# Fitting a minibinder to a DUF4286 protein

A phenylalanine on a beta strand presents its aromatic ring at the centre of this binding site, with hydrophobic neighbours beside it and charged residues around the rim. The target is a DUF4286 domain-containing protein from Flavobacteriales, possibly a single domain of it, and its partner is a 74-residue minibinder. Every structure and every change in binding described here is a computed prediction, not a measurement.

Target sequence: MSIISLTFHSIPSIEAEWKDYVQTTLIQLAENLYDAERYILSEVDSEMINEGSNTNLLLMFANDEKREDFMLNEFENIRERIESKFGDQVLIFKTFLNAMKMRV

Starting binder: SLEDFIEEFVEENPGTTAKELIEEFAEEAKEKFGIEIDVEEFLSLFVDADSVLTAESKIAMLTSLLQFAKEKNQ

This is the structural model for those sequences.
Amino acid sequence: MSIISLTFHSIPSIEAEWKDYVQTTLIQLAENLYDAERYILSEVDSEMINEGSNTNLLLMFANDEKREDFMLNEFENIRERIESKFGDQVLIFKTFLNAMKMRV
Amino acid sequence: SLEDFIEEFVEENPGTTAKELIEEFAEEAKEKFGIEIDVEEFLSLFVDADSVLTAESKIAMLTSLLQFAKEKNQ
Repeated sequence: MSIISLTFHSIPSIEAEWKDYVQTTLIQLAENLYDAERYILSEVDSEMINEGSNTNLLLMFANDEKREDFMLNEFENIRERIESKFGDQVLIFKTFLNAMKMRV
Repeated sequence: SLEDFIEEFVEENPGTTAKELIEEFAEEAKEKFGIEIDVEEFLSLFVDADSVLTAESKIAMLTSLLQFAKEKNQ
């Protein structure tokens, strides 16, 4: 299973607006990613980092080709929507993961 | 403190792209704190590295990248 981990960091001044965006828009965008086998949308529970908020979206694909199709065909739309609304006040980090083992 | 260092470093590097900032930060963090930063890893993590960020966002970016590295090395 091929995974992409997207972490969204909002600066403190727009944290409320970002959390509303997550619940109304980002969750719906994730729900409509039909080529993903599964997604997990999470609020990051960390006390060790700067102010603001962190939101994580894990996207799980059947194979590397589907993950690559997401990066080519869907990711830029998500990035552009967020940039259009928040500019650089929401930062995006991405990590590619390959599942070694899952207990379901 | 590392937090004070990040703030001063960002103030000393106005008008840089996120990529340029990460590259310069890696050199100074190693020299001053002995922190090993994989620049290619940081650049692959951060989306839109060619943009010029506000000072607040530069601090947030560097702080977040260090947390990613710390969690990986712990």

At the start, binder L45 and V47 form backbone hydrogen bonds with target K94 and I92. Binder F46, S64, L65 and F68 surround the central phenylalanine, target F93. At the rim, binder D48 makes a salt bridge with target R79, while binder T54 and S57 hydrogen-bond to target D88.

Each mutant is built from, and compared with, the best design so far, called the incumbent. Residues belong to the binder unless marked as the target's.

## The strand pairing and its surroundings

Should S44D, F46Y, T54K and Q67F go into the affinity-maturation round?

Prediction: Optional; binding seems unaffected, and the starting design stays. In helix 3, D44 keeps the backbone hydrogen bond to target K94, and loop residue Y46 still lies against target L91 and F93. K54 gives up a side-chain hydrogen bond to target D88, while F67 in helix 4 touches target M48 as well as I49. These differences may be minor or may cancel.

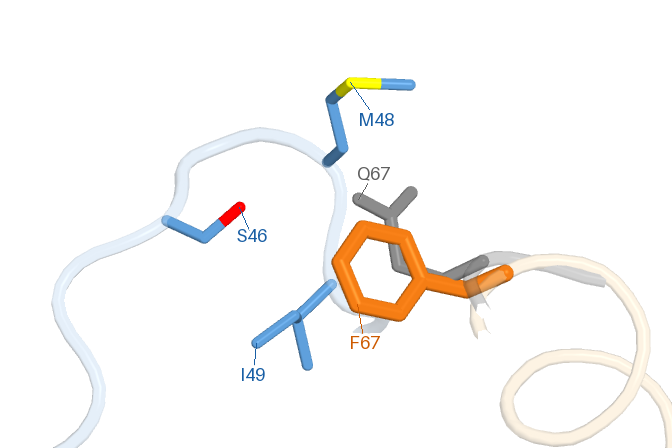
Q67F beside target S46, M48 and I49, with the old side chain gray, the new one orange and target residues blue. The close-ups each come from a single predicted structure, whose polar contacts are dashed; a bond that most other predictions lack is treated as absent in the text.

If L53M and L65I were adopted, would they be worth keeping?

Prediction: No, binding declines sharply. In the incumbent, loop residue L53 rests on target D88, and L65 in helix 4 meets target F93. The mutant cannot be placed reliably on the target, so its contacts cannot explain why two such conservative mutations cost so much.

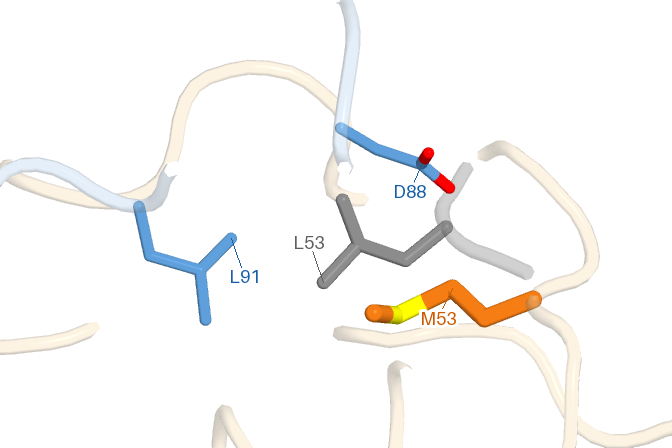
L53M near target D88 and L91.

Does the mutant with L45Q and F46L retain less affinity than the incumbent?

Prediction: No, it retains about the same, and it is not carried forward. At the end of helix 3, Q45 keeps the backbone pairing with target K94, which needs no particular side chain. L46 holds target F93 but leaves target L91, which M61 now covers, perhaps in compensation. Q67 slips away from target I49.

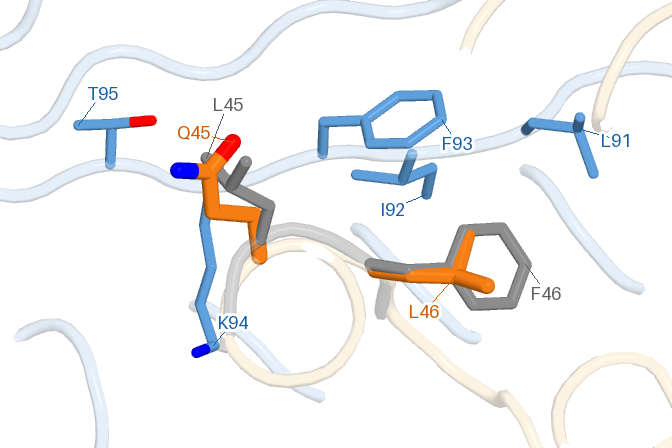
L45Q and F46L along the target strand from L91 to T95.

Would V47R, D48Q, M61Y and L65Y make this binder worse or better?

Prediction: Much worse, with no dependable bound arrangement. V47 normally nestles among target F75, R79, I92 and K94, where arginine would bring positive charge close to two basic residues. D48Q removes the charge that pairs with target R79, and the two tyrosines may crowd helix 4 near target F93. Any of these could be responsible.

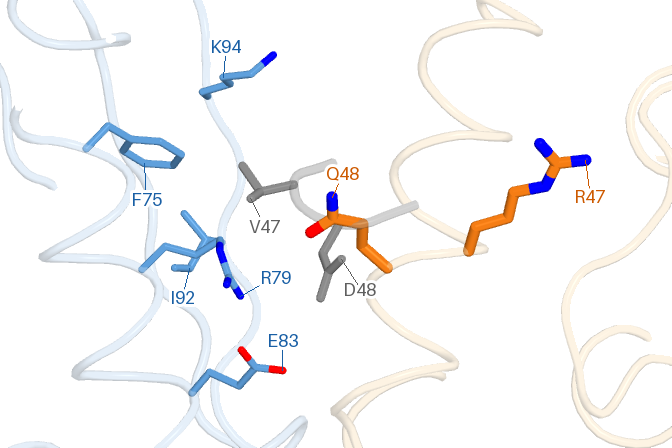
V47R and D48Q, overlaid on the earlier design's pose, with target F75, R79, E83, I92 and K94.

## Helix 4 and the loop leading into it

Should M61L and S64I go into the affinity-maturation round?

Prediction: Yes; they seem to boost binding greatly, and this mutant becomes the incumbent. Where M61 only grazes the target, L61 settles against target L91. I64 keeps serine's contact with target F93 and adds target H9, although T63 leaves target N50. Better hydrophobic cover of the sheet is the likely reason, with the credit belonging to the pair.

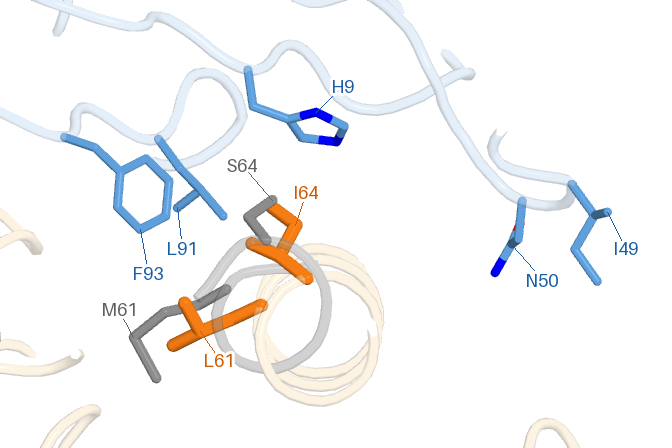
S64I and M61L facing target H9, L91 and F93.

If S57M and L61R were adopted, would they be worth keeping?

Prediction: No, binding falls steeply, and the mutant's position on the target is uncertain. The hydroxyl of S57 hydrogen-bonds to both the backbone and side chain of target D88, a role methionine cannot fill. Arginine at 61 would also set a charge against the nonpolar target L91.

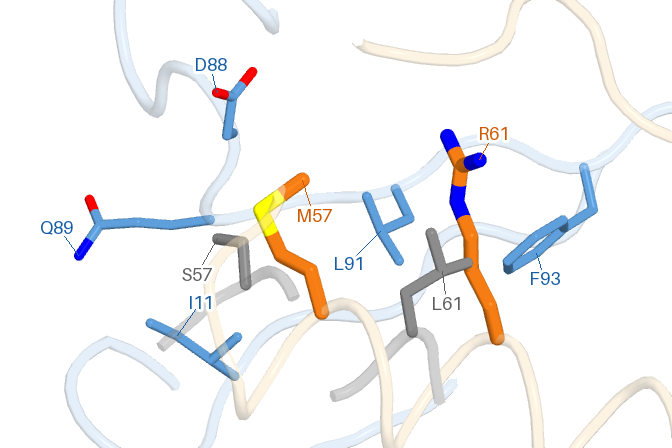
S57M and L61R near target I11, D88, L91 and F93.

Does the mutant with L45Y, L53F, I64K and Q67R retain less affinity than the incumbent?

Prediction: Yes, far less, and no trustworthy complex emerges. Lysine seems a poor substitute for I64 against the rings of target H9 and F93. However, larger side chains also arrive at 45, 53 and 67, beside target K94, D88 and M48 respectively, so the cause remains open.

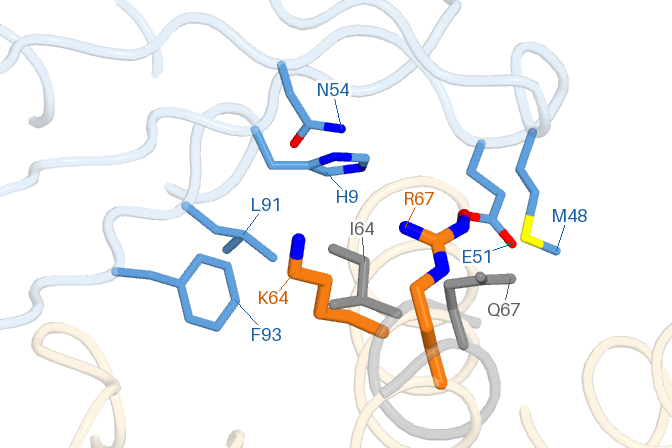
I64K and Q67R with target H9, M48, L91 and F93.

## The loop and the helices on either side

Would L45D, F46V, V47W and S57H make this binder worse or better?

Prediction: Far worse, with no convincing placement. Tryptophan is probably too large for the niche V47 occupies among target F75, I92 and K94, and histidine may not reproduce serine's bonds to target D88. Meanwhile, V46 offers less surface to target L91 and F93, and D45 adds charge beside the paired backbones.

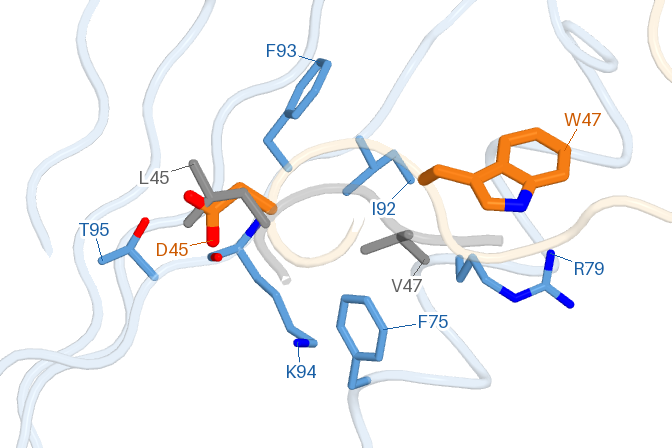
V47W and L45D, overlaid on the earlier design's pose, near target F75, R79, I92 and K94.

Should V47S and Q67H go into the affinity-maturation round?

Prediction: No; they seem to undermine binding. S47 keeps the backbone pairing with target I92 and adds another hydrogen bond there, while H67 bonds to the backbone of target M48. Yet position 47 loses its packing against target K94, and D48 loses its salt bridge to target R79. The new hydrogen bonds apparently fail to repay those losses.

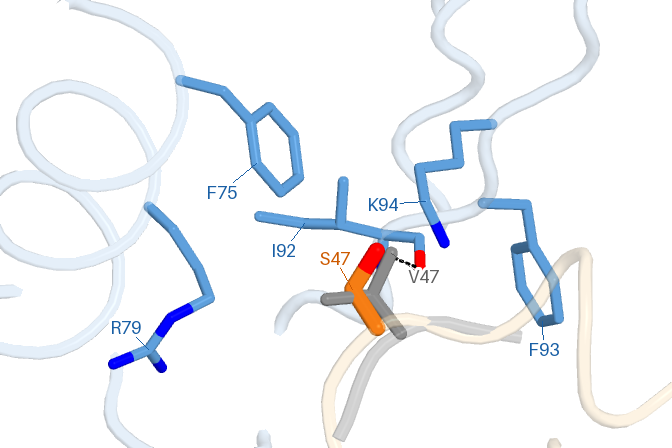
V47S among target F75, R79, I92, F93 and K94.

If E3R, S44V, V47Y and I64W were adopted, would they be worth keeping?

Prediction: No, binding declines heavily, and the docking is unresolved. E3 in helix 1 has no lasting target contact, and S44 only brushes target K94. Suspicion therefore falls on the large rings replacing V47, near target F75 and I92, and I64, over target H9 and F93.

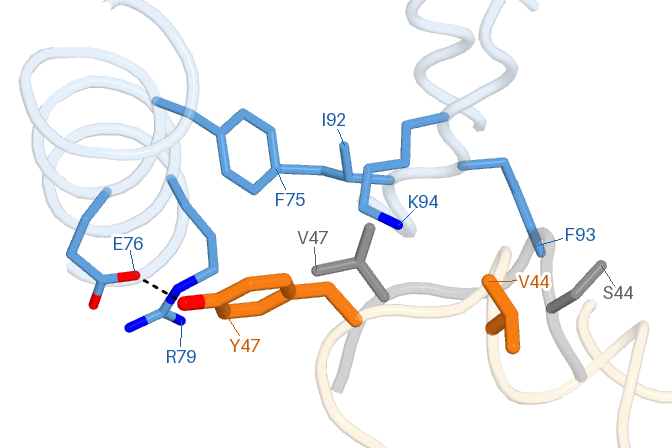
V47Y and S44V beside target F75, R79, I92 and K94.

Does the mutant with S44A and S57N retain less affinity than the incumbent?

Prediction: Yes, much less, and it has no reliable bound structure. Since S44 hardly meets target K94, the likelier cause is disruption of the hydrogen bonds between S57 and target D88. Asparagine is polar too, but its longer reach may not suit that geometry.

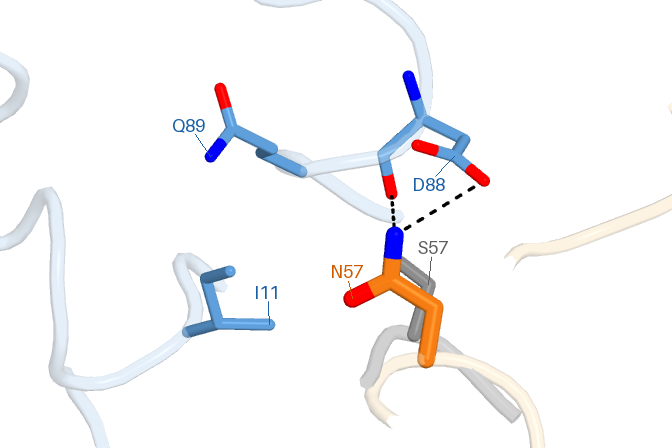
S57N near target I11, D88 and Q89.

Would V47K, D48E, E56I and Q67G make this binder worse or better?

Prediction: Much worse, leaving the new contacts unknown. Lysine puts charge into valine's largely nonpolar niche, and glutamate lengthens the partner of target R79. In helix 4, isoleucine cannot make the hydrogen bond from E56 to target S13. Glycine removes the side chain touching target M48 and may loosen the helix.

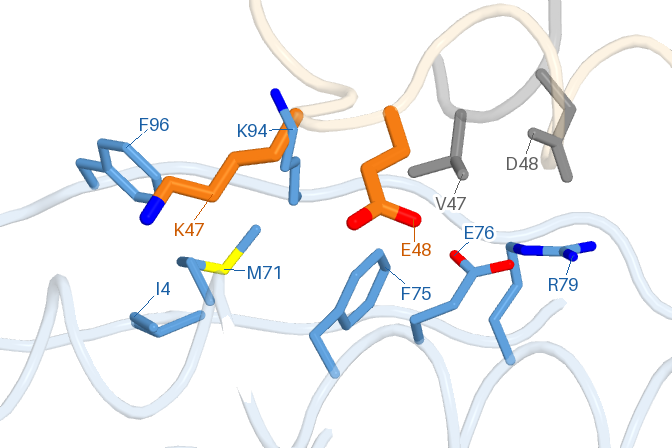
V47K and D48E, overlaid on the earlier design's pose, with target F75, E76, R79 and K94.

Should D48Y and I64T go into the affinity-maturation round?

Prediction: No; they seem to undermine binding severely. Y48 lies against target R79 and I92 but cannot form aspartate's salt bridge. The smaller, more polar T64 still meets target F93 but no longer reaches target H9. Either loss, or both, could explain the drop.

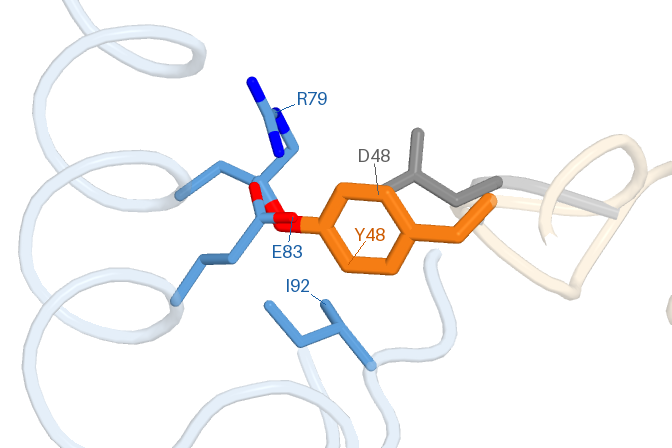
D48Y beside target R79, E83 and I92.

If F42A, L45F, F46N and L53A were adopted, would they be worth keeping?

Prediction: No, binding declines greatly. Alanine at 42 in helix 3 gives up contact with target F93, although F45 now reaches that ring. N46 and L61 both lose touch with target L91, and A53 trades packing on target D88 for a backbone hydrogen bond. Thinner hydrophobic cover is a plausible cause.

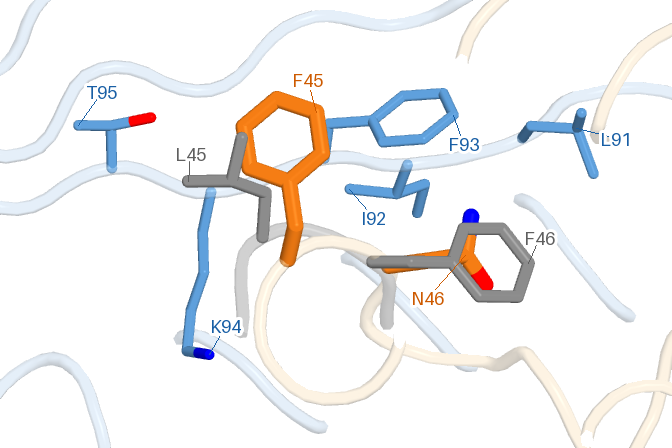
L45F and F46N along target L91, I92, F93, K94 and T95.

## The face of the sheet and its rim

Does the mutant with L45Q and T63L retain less affinity than the incumbent?

Prediction: No, it holds more and becomes the incumbent. Q45 preserves the backbone bond to target K94, and position 63 in helix 4 has no persistent target contact before or after. Elsewhere, L61 gains contact with target F93. Leucine may favor the helix more than threonine does, but the contacts explain little here.

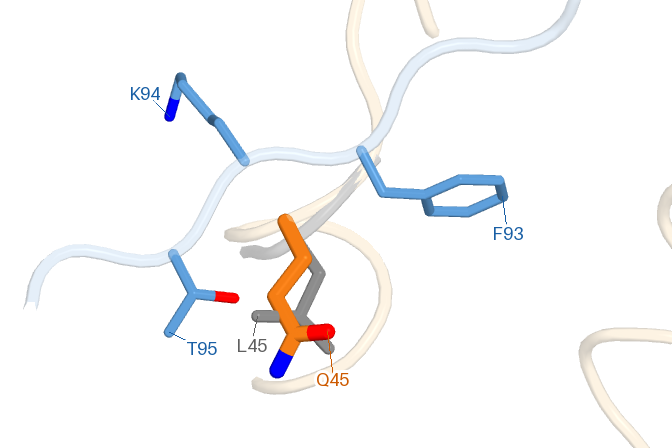
L45Q next to target F93, K94 and T95.

Would T54K and E71Q make this binder worse or better?

Prediction: Neither, so the incumbent stays. K54 again loses threonine's side-chain hydrogen bond to target D88 while keeping the backbone bond and packing, which suggests that this hydroxyl is dispensable. Position 71, late in helix 4, goes from no stable contact to just skimming target M48.

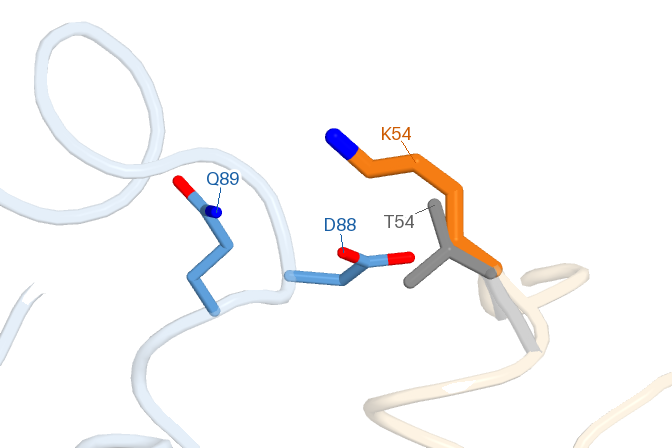
T54K beside target D88 and Q89.

Should F46L, S51K, A60L and K70A go into the affinity-maturation round?

Prediction: Yes; they seem to boost binding, and all four enter the incumbent. Loop position 51, previously unengaged, now forms a salt bridge with target E83 and touches target D88. In helix 4, L60 fills out against target H9, I11 and L91, which alanine scarcely reaches. L46 keeps target F93 but leaves target L91, and position 70 stays off the interface.

Nearby, L53 gains target L91, and L63 and I64 gain target I49, while packing lapses between D48 and target R79 and between L61 and target F93. The added charge pair and fuller packing probably contribute, though neither is tested alone.

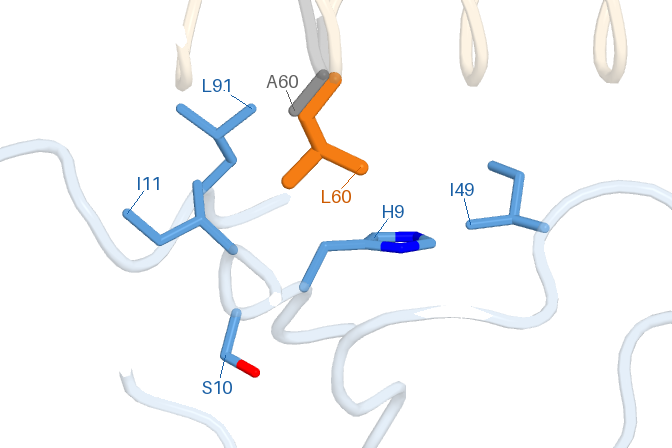
A60L facing target H9, I11, I49 and L91.

If E56Q and I64M were adopted, would they be worth keeping?

Prediction: No, binding declines. Q56 still rests on target I11, and M64 on target H9 and F93. However, positions 63 and 64 lose target I49, and L53 leaves target L91. Q67 exchanges a hydrogen bond to target S46 for contact with target I49, and E3 approaches the like-charged target E51. Flexible methionine may seat the helix less well than isoleucine, though the lost charge at 56 could also matter.

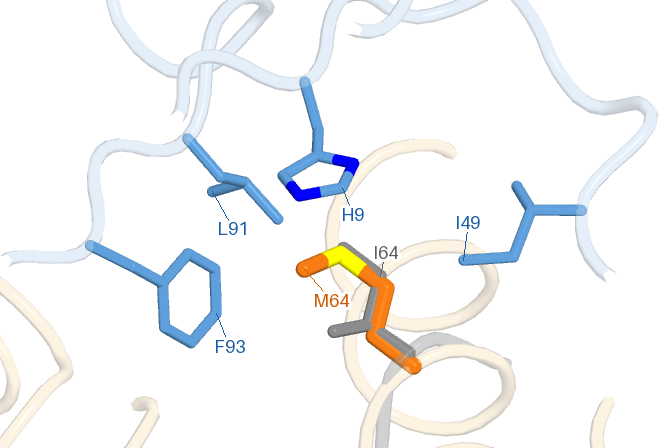
I64M among target H9, I49, L91 and F93.

Does the mutant with F42I, Q45Y, E56H and A70L retain less affinity than the incumbent?

Prediction: Yes, it retains less and is set aside. I42 loses phenylalanine's contact with target F93, while H56 stays on target I11. Y45 gains target F93 and T95, L70 reaches target M48, and F68 meets target F93. Added contacts evidently guarantee nothing, and the ring at 42 or the charge at 56 may be worth more.

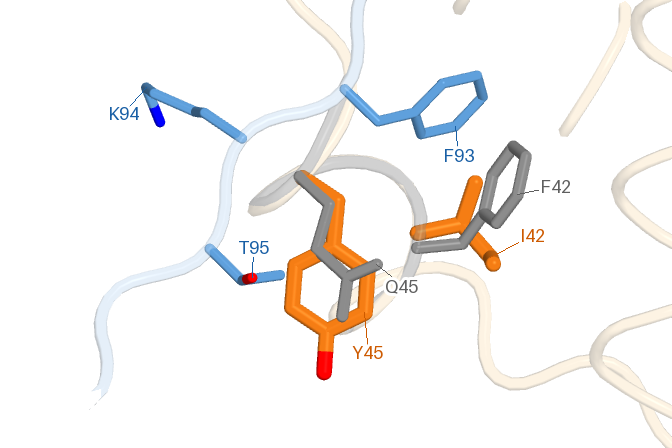
Q45Y and F42I near target F93, K94 and T95.

## The whole interface

The best design carries L45Q, F46L, S51K, A60L, M61L, T63L, S64I and K70A. It is predicted to bind far better than the starting binder, with a confidently modelled interface.

Final binder: SLEDFIEEFVEENPGTTAKELIEEFAEEAKEKFGIEIDVEEFLSQLVDADKVLTAESKILLLLILLQFAAEKNQ

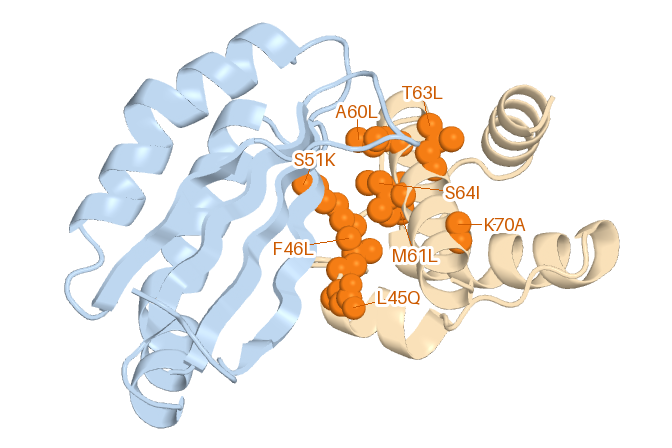
The final complex, with the target pale blue, the binder pale orange and side chains that differ from the start as orange spheres.

The predictions favor a binder that pairs its backbone with target I92 and K94 and covers target H9, I11, L91 and F93 with nonpolar side chains. L60, L61 and I64 supply much of that cover, joined by F42, L46 and L53. Position 47 appears to want compact, hydrophobic valine. At the rim, the favored arrangement is a small hydroxyl at 57 for target D88, aspartate at 48 for target R79 and lysine at 51 for target E83. There is some freedom at 45, 46 and 54, which accept glutamine, leucine or tyrosine, and lysine respectively.

Because the mutations come in groups, each preference is an inference. The predictions most consistently disfavor mutants that put bulky, charged or polar residues at 47, replace S57 or I64, or strip hydrophobic cover from target L91 and F93.